Engineer: How does an antibody grip a site that mixes exposed backbone, phenylalanine rings and a charged helix? The target is an HMA domain-containing protein from Spirochaetota: MKTKTITINGMHCGSCVKLIKDEFAKIETIHSVDIDLGKKEAVIEYSSDELDLHELDTLIQPFGFSIIDKKKLNLN

The starting binder is an Fv, its heavy (HC) and light (LC) chains each numbered sequentially: VH: QVQLQESGPGLVKPSETLSLTCAVSGYSVSGPLSWGWIRQPPGKGLEWIGSILGLRYIYYNPSLKSRVTISVDTSKNQFSLKLSSVTAADTAVYYCAGRMLADPKNENWGQGTLVTVSS VL: QSVLTQPPSVSAAPGQKVTISCSGSSSNIGSNYVSWYQQLPGTAPKLLIYDSSSRPSGIPDRFSGSKSGTSATLGITGLQTGDEADYYCGTLDDDYRTVFGGGTKLEIK

Co-folded model of the target and the binder:
């Protein structure tokens, strides 16, 4: 089981958190999503070799949210 | 500059279907918004009827769910309400509204339209 | 009746202050942000407070909001006769349903 922390722009309320969790739960290899609304962060537990951030972003873009992976941006 | 305007018959007979349309201007109905219907019986409070979220999910007030349909026509930039089997209790001012879920200060209401249910 | 509980009316003199309460539950106010709406006679509701305590552009700072636990409060200071209106709280519940309070009539006497 692997974990990854991502930043999600546009989260302002409990309903935002629930909606994002429900959308990510559609992905079978995601086992949990723990969201800190104050930090705008999600900690994702997953079983796949890689977490497809484009797929996750596509799930939540229709509601006005977007994903930023700061660790991926800083690996260089 | 987003504007919403309700339209439809102001008088509906009991047992018939109430049908309203909300025309949206200044923004695409396909945008990342929640579009919804709210009603207010004369002299009474606000009652949420239902909403469509991101053109993907539709939620209805449980007390009305068996009688309500909300739909979107993206080609006309409109969304609509149908309420079947109306009674006098459905007489109200009907509002359409839009709210950006990720930016809640962006909330717009139509001016409202009175629908009277009467024989 | 209404899912959220508000007092039916409040009154105060011009220049004074009032608070309007909104009581809900853990499945609505307790887990979600609260909006407040002002409805002047014969008009559509207008967003007054969003995210429990924030003001849209054009709303003066004499209007304030707060939330604690399963309750929310609208505060209005420096009351003016033009503030005479109905005030509603609203929020989303855990099932994405919008719920409103029953409304509070503010009378300026």
């Amino acid at each position: 089981m692997k974990t990854k922390t991502i930043t999600i722009n546009g989260m302002h309320c409990g309903s935002c958190v629930k909606l994002i969790k429900d959308e990510f739960a559609k992905i079978e290899t995601i086992h949990s999503v723990d969201i800190d609304l104050g930090k705008k962060e999600a900690v994702i537990e997953y079983s796949s070799d890689e977490l497809d951030l484009h797929e996750l972003d596509t799930l939540i873009q229709p509601f006005g949210f977007s994903i930023i992976d700061k660790k991926k941006l800083n690996l260089n | 500059q987003v504007q919403l305007q309700e339209s439809g018959p102001g008088l509906v007979k009991p047992s018939e279907t109430l049908s309203l349309t909300c025309a949206v201007s200044g923004y695409s109905v396909s945008g990342p918004l929640s579009w919804g219907w709210i009603r207010q019986p004369p002299g009474k409070g606000l009652e949420w009827i239902g909403s469509i979220l991101g053109l993907r999910y539709i939620y209805y007030n449980p007390s009305l769910k068996s009688r309500v349909t909300i739909s979107v026509d993206t080609s006309k930039n409109q969304f609509s309400l149908k309420l079947s089997s109306v009674t006098a209790a459905d007489t109200a001012v009907y509002y359409c509204a839009g709210r950006m879920l990720a930016d809640p200060k962006n909330e717009n209401w139509g001016q409202g339209t009175l629908v009277t249910v009467s024989s | 009746q209404s899912v959220l509980t508000q007092p039916p009316s409040v009154s105060a003199a011009p220049g004074q202050k009032v608070t309007i309460s909104c009581s809900g539950s853990s499945s609505n106010i307790g887990s979600n942000y609260v909006s407040w709406y002002q409805q002047l006679p014969g008009t559509a509701p207008k967003l007054l407070i969003y995210d429990s305590s924030s003001r849209p552009s054009g709303i003066p700072d004499r209007f304030s909001g707060s939330k604690s636990g399963t309750s929310a409060t609208l505060g209005i200071t420096g009351l003016q006769t033009g503030d005479e209106a109905d005030y509603y709280c609203g929020t989303l519940d855990d099932d994405y349903r919008t719920v409103f309070g029953g409304g509070t009539k503010l009378e300026i006497k």

Analyst: Every structure here, and every gain or loss in binding, is computed rather than measured.

Engineer: Predict the direction in which HC p.Gly54Met shifts affinity.

Analyst: Downward; predicted affinity drops sharply. This CDR-H2 glycine just grazes target Pro62 and Phe63. A long side chain may not fit, though the variant gives no reliable complex to inspect.

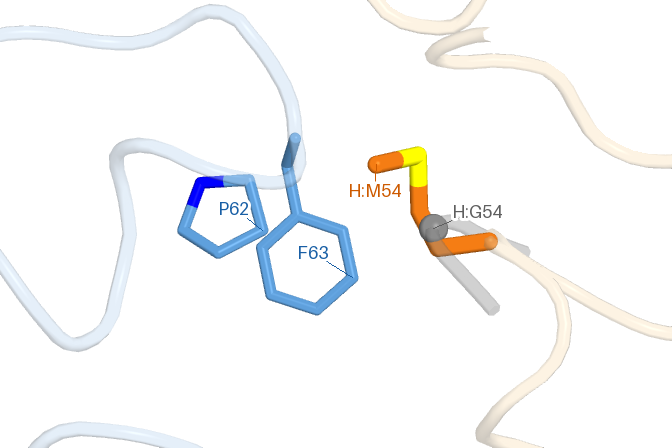
HC p.Gly54Met beside target Pro62 and Phe63, with the old residue gray, the new orange and the target blue. Each close-up shows one of several predicted models, with close polar atoms joined by dashes; the discussion ignores those that don't recur across predictions.

Engineer: Would HC p.Leu53Asn/p.Arg56Lys/p.Ala102Ile strengthen the grip?

Analyst: No, the modelled grip is far weaker. In the template, our best design so far, HC Leu53 rests on target Phe63, HC Arg56 pairs with target Glu23, and HC Ala102 nestles against target Gly10, Gly64 and Phe65. The variant's placement is uncertain, and no single mutation can be blamed.

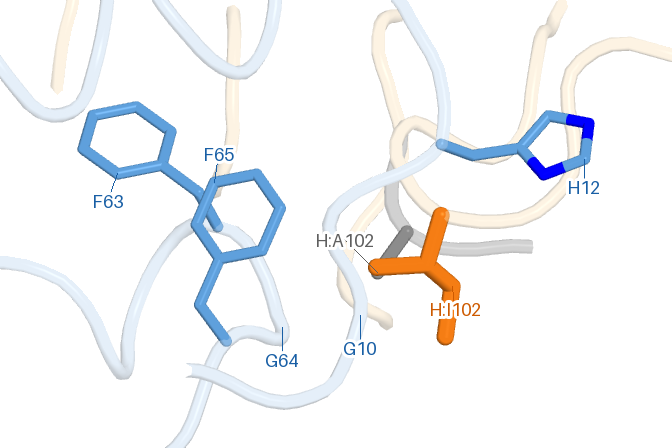
HC p.Ala102Ile among target Gly10, Gly64 and Phe65.

Engineer: Can you tell me how binding shifts, if at all, with HC p.Pro32Gly/HC p.Asp103Asn/LC p.Leu92Trp?

Analyst: Predicted binding falls steeply, with no dependable docking. HC Pro32 lies against target Phe63 and Gly64, while HC Asp103 and LC Leu92 skim target His12 and Ser15, respectively. A looser CDR-H1 or crowding by tryptophan could be responsible.

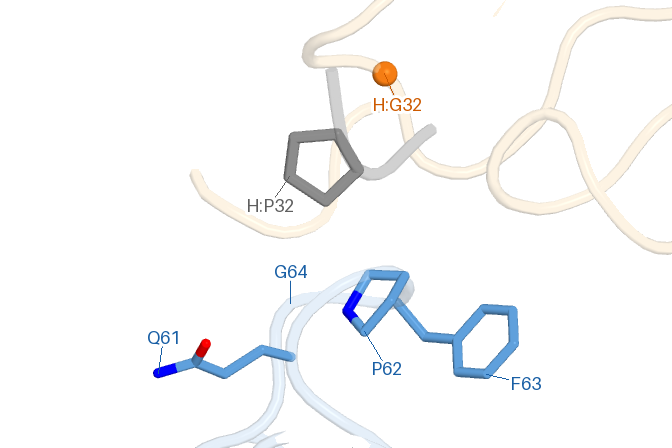
HC p.Pro32Gly, laid onto the earlier pose, near target Phe63 and Gly64.

Engineer: Which way does LC p.Leu92Pro move affinity?

Analyst: Neither way; predicted affinity holds, and the template stays. Both residues only brush target Ser15 from CDR-L3, so little seems at stake.

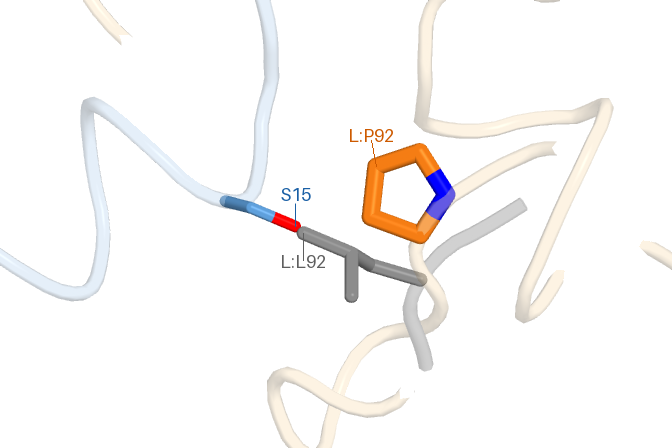
LC p.Leu92Pro beside target Ser15.

Engineer: Would LC p.Tyr33Phe tighten the hold?

Analyst: No, computed binding stays roughly level, so tyrosine remains. The CDR-L1 ring still meets target His12 but loses its hydrogen bond to that backbone and its contact with target Cys13. The hydroxyl appears dispensable here.

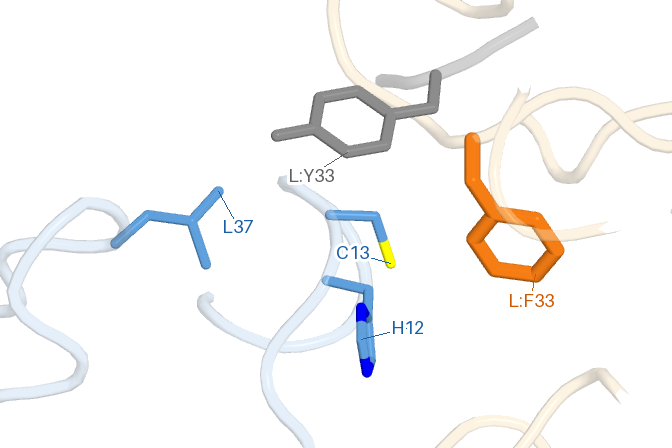
LC p.Tyr33Phe beside target His12 and Cys13.

Engineer: How does binding shift, if at all, with LC p.Asn32Gln?

Analyst: Upward, by prediction, and this becomes the template. The longer CDR-L1 amide trades hydrogen bonds with target Ser15 for one to the target Gly14 backbone. HC Leu53 moves from target Phe63 to Ser15, HC Tyr57 shifts its packing from target Glu23 to Asp22, and LC Tyr33 reaches target Leu37. The gain may reflect this wider resettling.

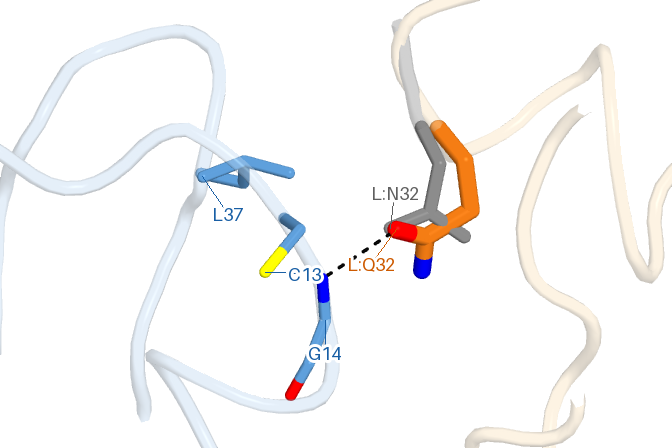
LC p.Asn32Gln near target Gly14 and Leu37, with the old binder laid onto the new pose.

Engineer: Predict where HC p.Leu53Met takes affinity.

Analyst: It is expected to stay about level, so leucine remains. Methionine keeps the CDR-H2 contact with target Ser15 and adds target Leu19, but ordering a flexible chain may offset that.

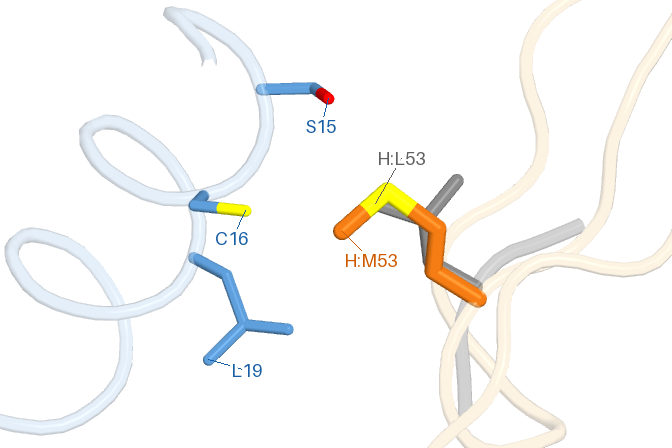
HC p.Leu53Met beside target Ser15 and Leu19.

Engineer: Would HC p.Gly54Thr strengthen the grip?

Analyst: Yes, it strengthens predicted binding and joins the template. Threonine settles against target Phe63, which glycine hardly reaches. HC Tyr57 also meets target Lys18 and switches a hydrogen bond from target Glu23 to Asp22. A compact residue may fill space too tight for methionine, although that mutation was on an earlier template.

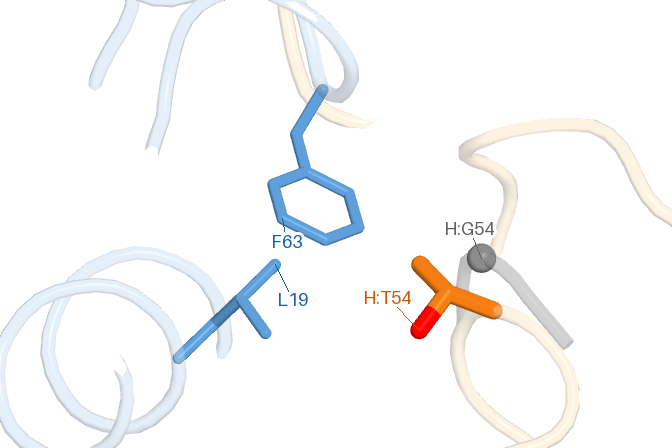
HC p.Gly54Thr beside target Leu19 and Phe63.

Engineer: Can you say how binding responds to HC p.Pro32Tyr/p.Arg56Tyr/p.Arg99Gln?

Analyst: Computed binding drops greatly, and no trustworthy complex emerges. The mutations replace the proline on target Phe63, the salt bridge to target Glu23, and an arginine at the edge of target His12 and Cys13. Added bulk and lost charge are both plausible causes.

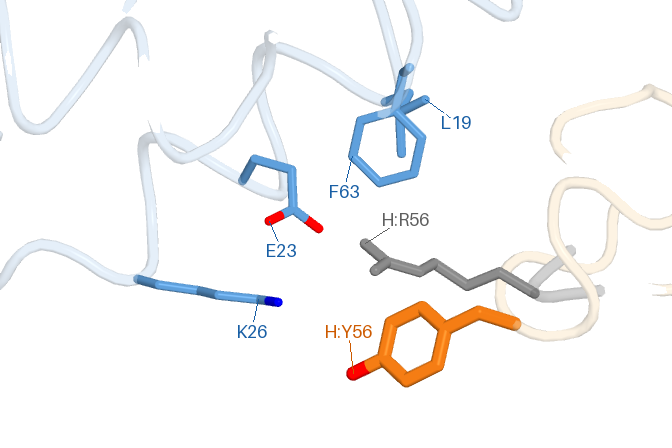
HC p.Arg56Tyr near target Glu23, Lys26 and Phe63.

Engineer: In which direction does LC p.Gln32Asn shift affinity?

Analyst: Far downward, by prediction, so glutamine stays. It bonds to the target Gly14 backbone, whereas the asparagine variant cannot be placed reliably. Shorter reach may matter in this particular template, since the starting design accommodates asparagine.

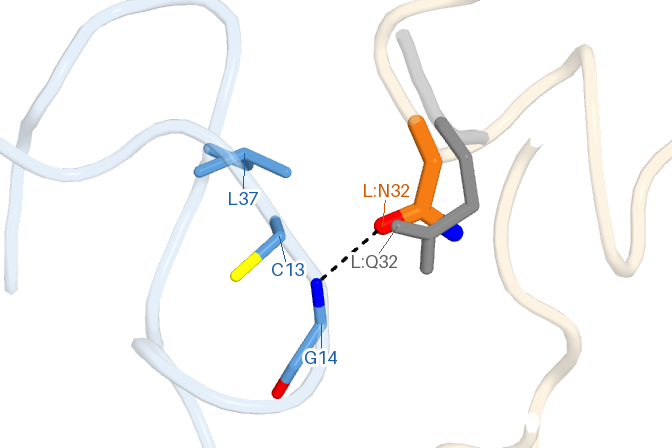
LC p.Gln32Asn beside target Cys13 and Gly14.

Engineer: Would HC p.Ala102Val/LC p.Leu92Asn/LC p.Tyr96Gln improve the hold?

Analyst: No, the modelled hold weakens greatly. HC Val102 and LC Gln96 keep their predecessors' neighbours, but LC Asn92 gives up leucine's packing across target Cys13, Gly14 and Ser15. HC Tyr57 also loses target Lys18 and its bond to target Asp22. These losses may matter, but the mutations' effects cannot be separated.

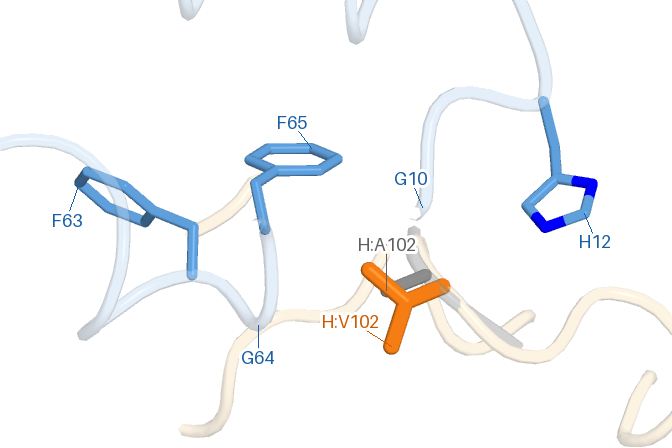
HC p.Ala102Val among target Gly10, Gly64 and Phe65.

Engineer: How does binding change, if at all, with HC p.Arg56Phe?

Analyst: Predicted binding shifts downward. Arginine forms a salt bridge from CDR-H2 to target Glu23, while phenylalanine finds no lasting partner. That attraction apparently outweighs repulsion from nearby target Lys26.

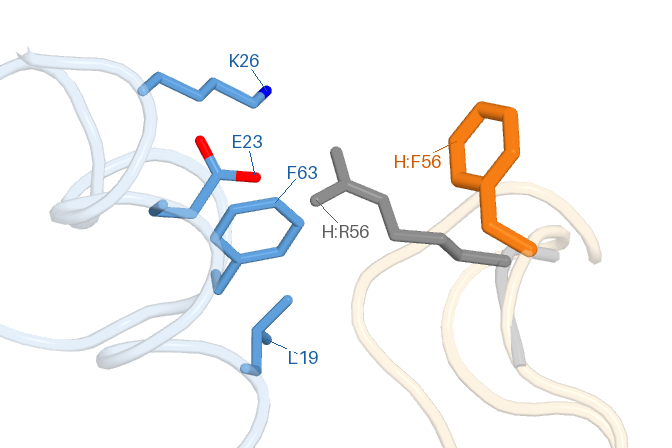
HC p.Arg56Phe near target Glu23 and Lys26.

Engineer: Predict the direction for LC p.Tyr96Trp.

Analyst: Downward; expected affinity drops sharply. The CDR-L3 tyrosine covers target Gly14, Ser15 and Lys18, whereas tryptophan lies on target Ser15, Cys16 and Leu19. HC Leu53 leaves target Ser15, and HC Tyr57 bonds to target Glu23 instead of Asp22. The larger ring seems to force a poorer seating.

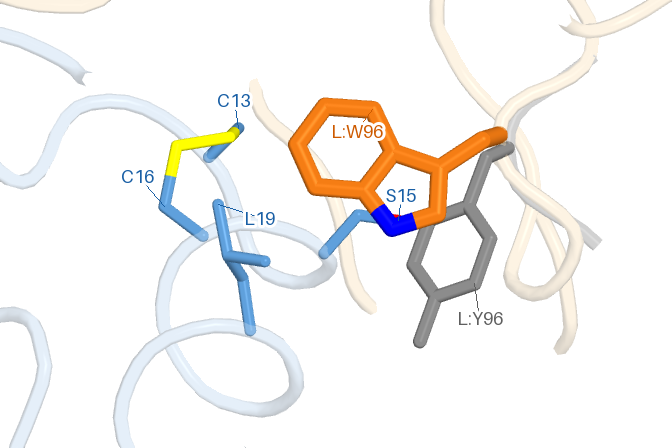
LC p.Tyr96Trp near target Ser15, Cys16 and Leu19, with the old binder laid onto the new pose.

Engineer: Would HC p.Leu33Tyr/HC p.Tyr59Trp/LC p.Gln32Asn strengthen the grip?

Analyst: Yes, predicted binding strengthens, and all three enter the template. HC Trp59 presses against target Ser15 and Lys18, where tyrosine only grazed the lysine. HC residue 33 has no stable target contact either way, and LC Asn32 keeps the bond to the target Gly14 backbone. The broader ring may help, but no variant isolates it, and the contacts do not explain why asparagine is now tolerated.

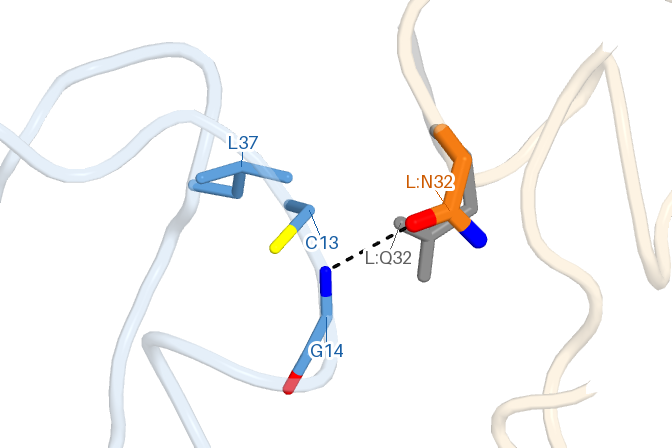
LC p.Gln32Asn near target Gly14 and Leu37.

Engineer: Can you tell me how binding shifts with HC p.Arg56Leu/LC p.Tyr33Lys/LC p.Asp51Ser?

Analyst: Computed binding falls steeply, leaving no credible arrangement. Leucine cannot form the salt bridge to target Glu23. In the template, LC Tyr33 touches target His12 and Leu37 and hydrogen-bonds to target Lys40, while LC Asp51 bonds to target His12. The new lysine might repel target Lys40, though any of the three could hurt.

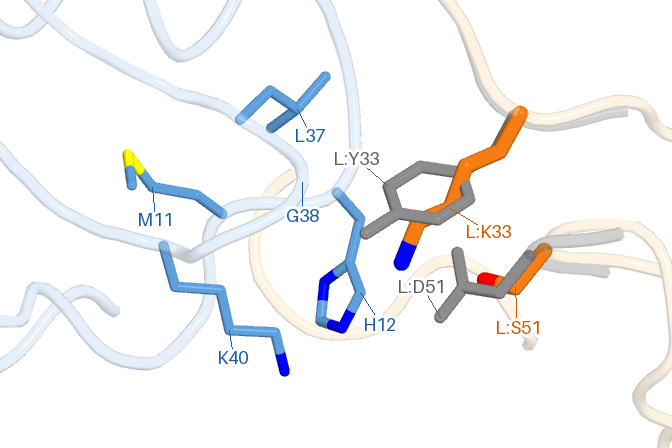
LC p.Tyr33Lys/p.Asp51Ser near target His12, Leu37 and Lys40.

Engineer: Which way does LC p.Tyr96Phe shift affinity?

Analyst: Neither; predicted affinity is about unchanged, and tyrosine stays. Phenylalanine covers the same target Gly14, Ser15 and Lys18, while HC Arg56 gains contact with target Phe63. Ring size seems to matter more than the hydroxyl.

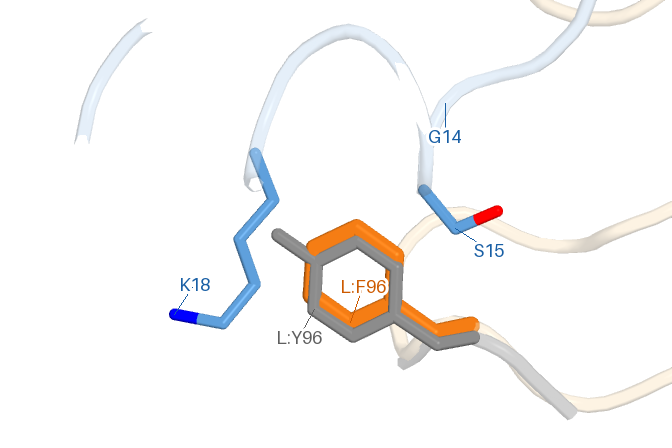
LC p.Tyr96Phe beside target Gly14, Ser15 and Lys18.

Engineer: Which design is best overall?

Analyst: The one carrying HC p.Leu33Tyr/p.Gly54Thr/p.Tyr59Trp, with LC Asn32 restored. It has a confidently modelled interface and is predicted to bind far better than the start: VH: QVQLQESGPGLVKPSETLSLTCAVSGYSVSGPYSWGWIRQPPGKGLEWIGSILTLRYIWYNPSLKSRVTISVDTSKNQFSLKLSSVTAADTAVYYCAGRMLADPKNENWGQGTLVTVSS VL: QSVLTQPPSVSAAPGQKVTISCSGSSSNIGSNYVSWYQQLPGTAPKLLIYDSSSRPSGIPDRFSGSKSGTSATLGITGLQTGDEADYYCGTLDDDYRTVFGGGTKLEIK

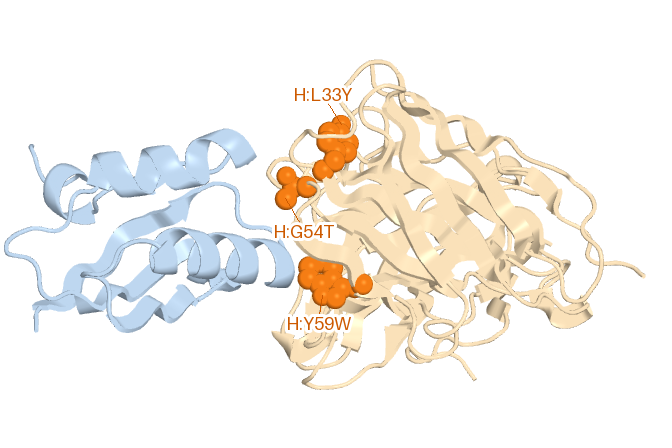
The final complex, with the target pale blue, the binder pale orange and side chains that differ from the start as orange spheres.

Engineer: What does this target want from a binder?

Analyst: The predictions favor close packing on its phenylalanines: compact HC Pro32 and Thr54 on target Phe63, and nonpolar HC Leu101 and Ala102 on target Phe65. Along the helix, they favor positive HC Arg56 opposite target Glu23, aromatic HC Tyr57 and Trp59, nonpolar HC Leu53 and LC Leu92, and tyrosine or phenylalanine at LC 96. Target His12 is met by HC Pro104, LC Asp51 and a ring at LC 33. The target Gly14 backbone takes an amide at LC 32, whose preferred length depends on the rest of the binder.

They disfavor methionine at HC 54, tryptophan at LC 96 and trading HC Arg56 for an uncharged ring. Replacing HC Pro32 or enlarging HC Ala102 also looks risky, though that evidence comes only from combined mutations.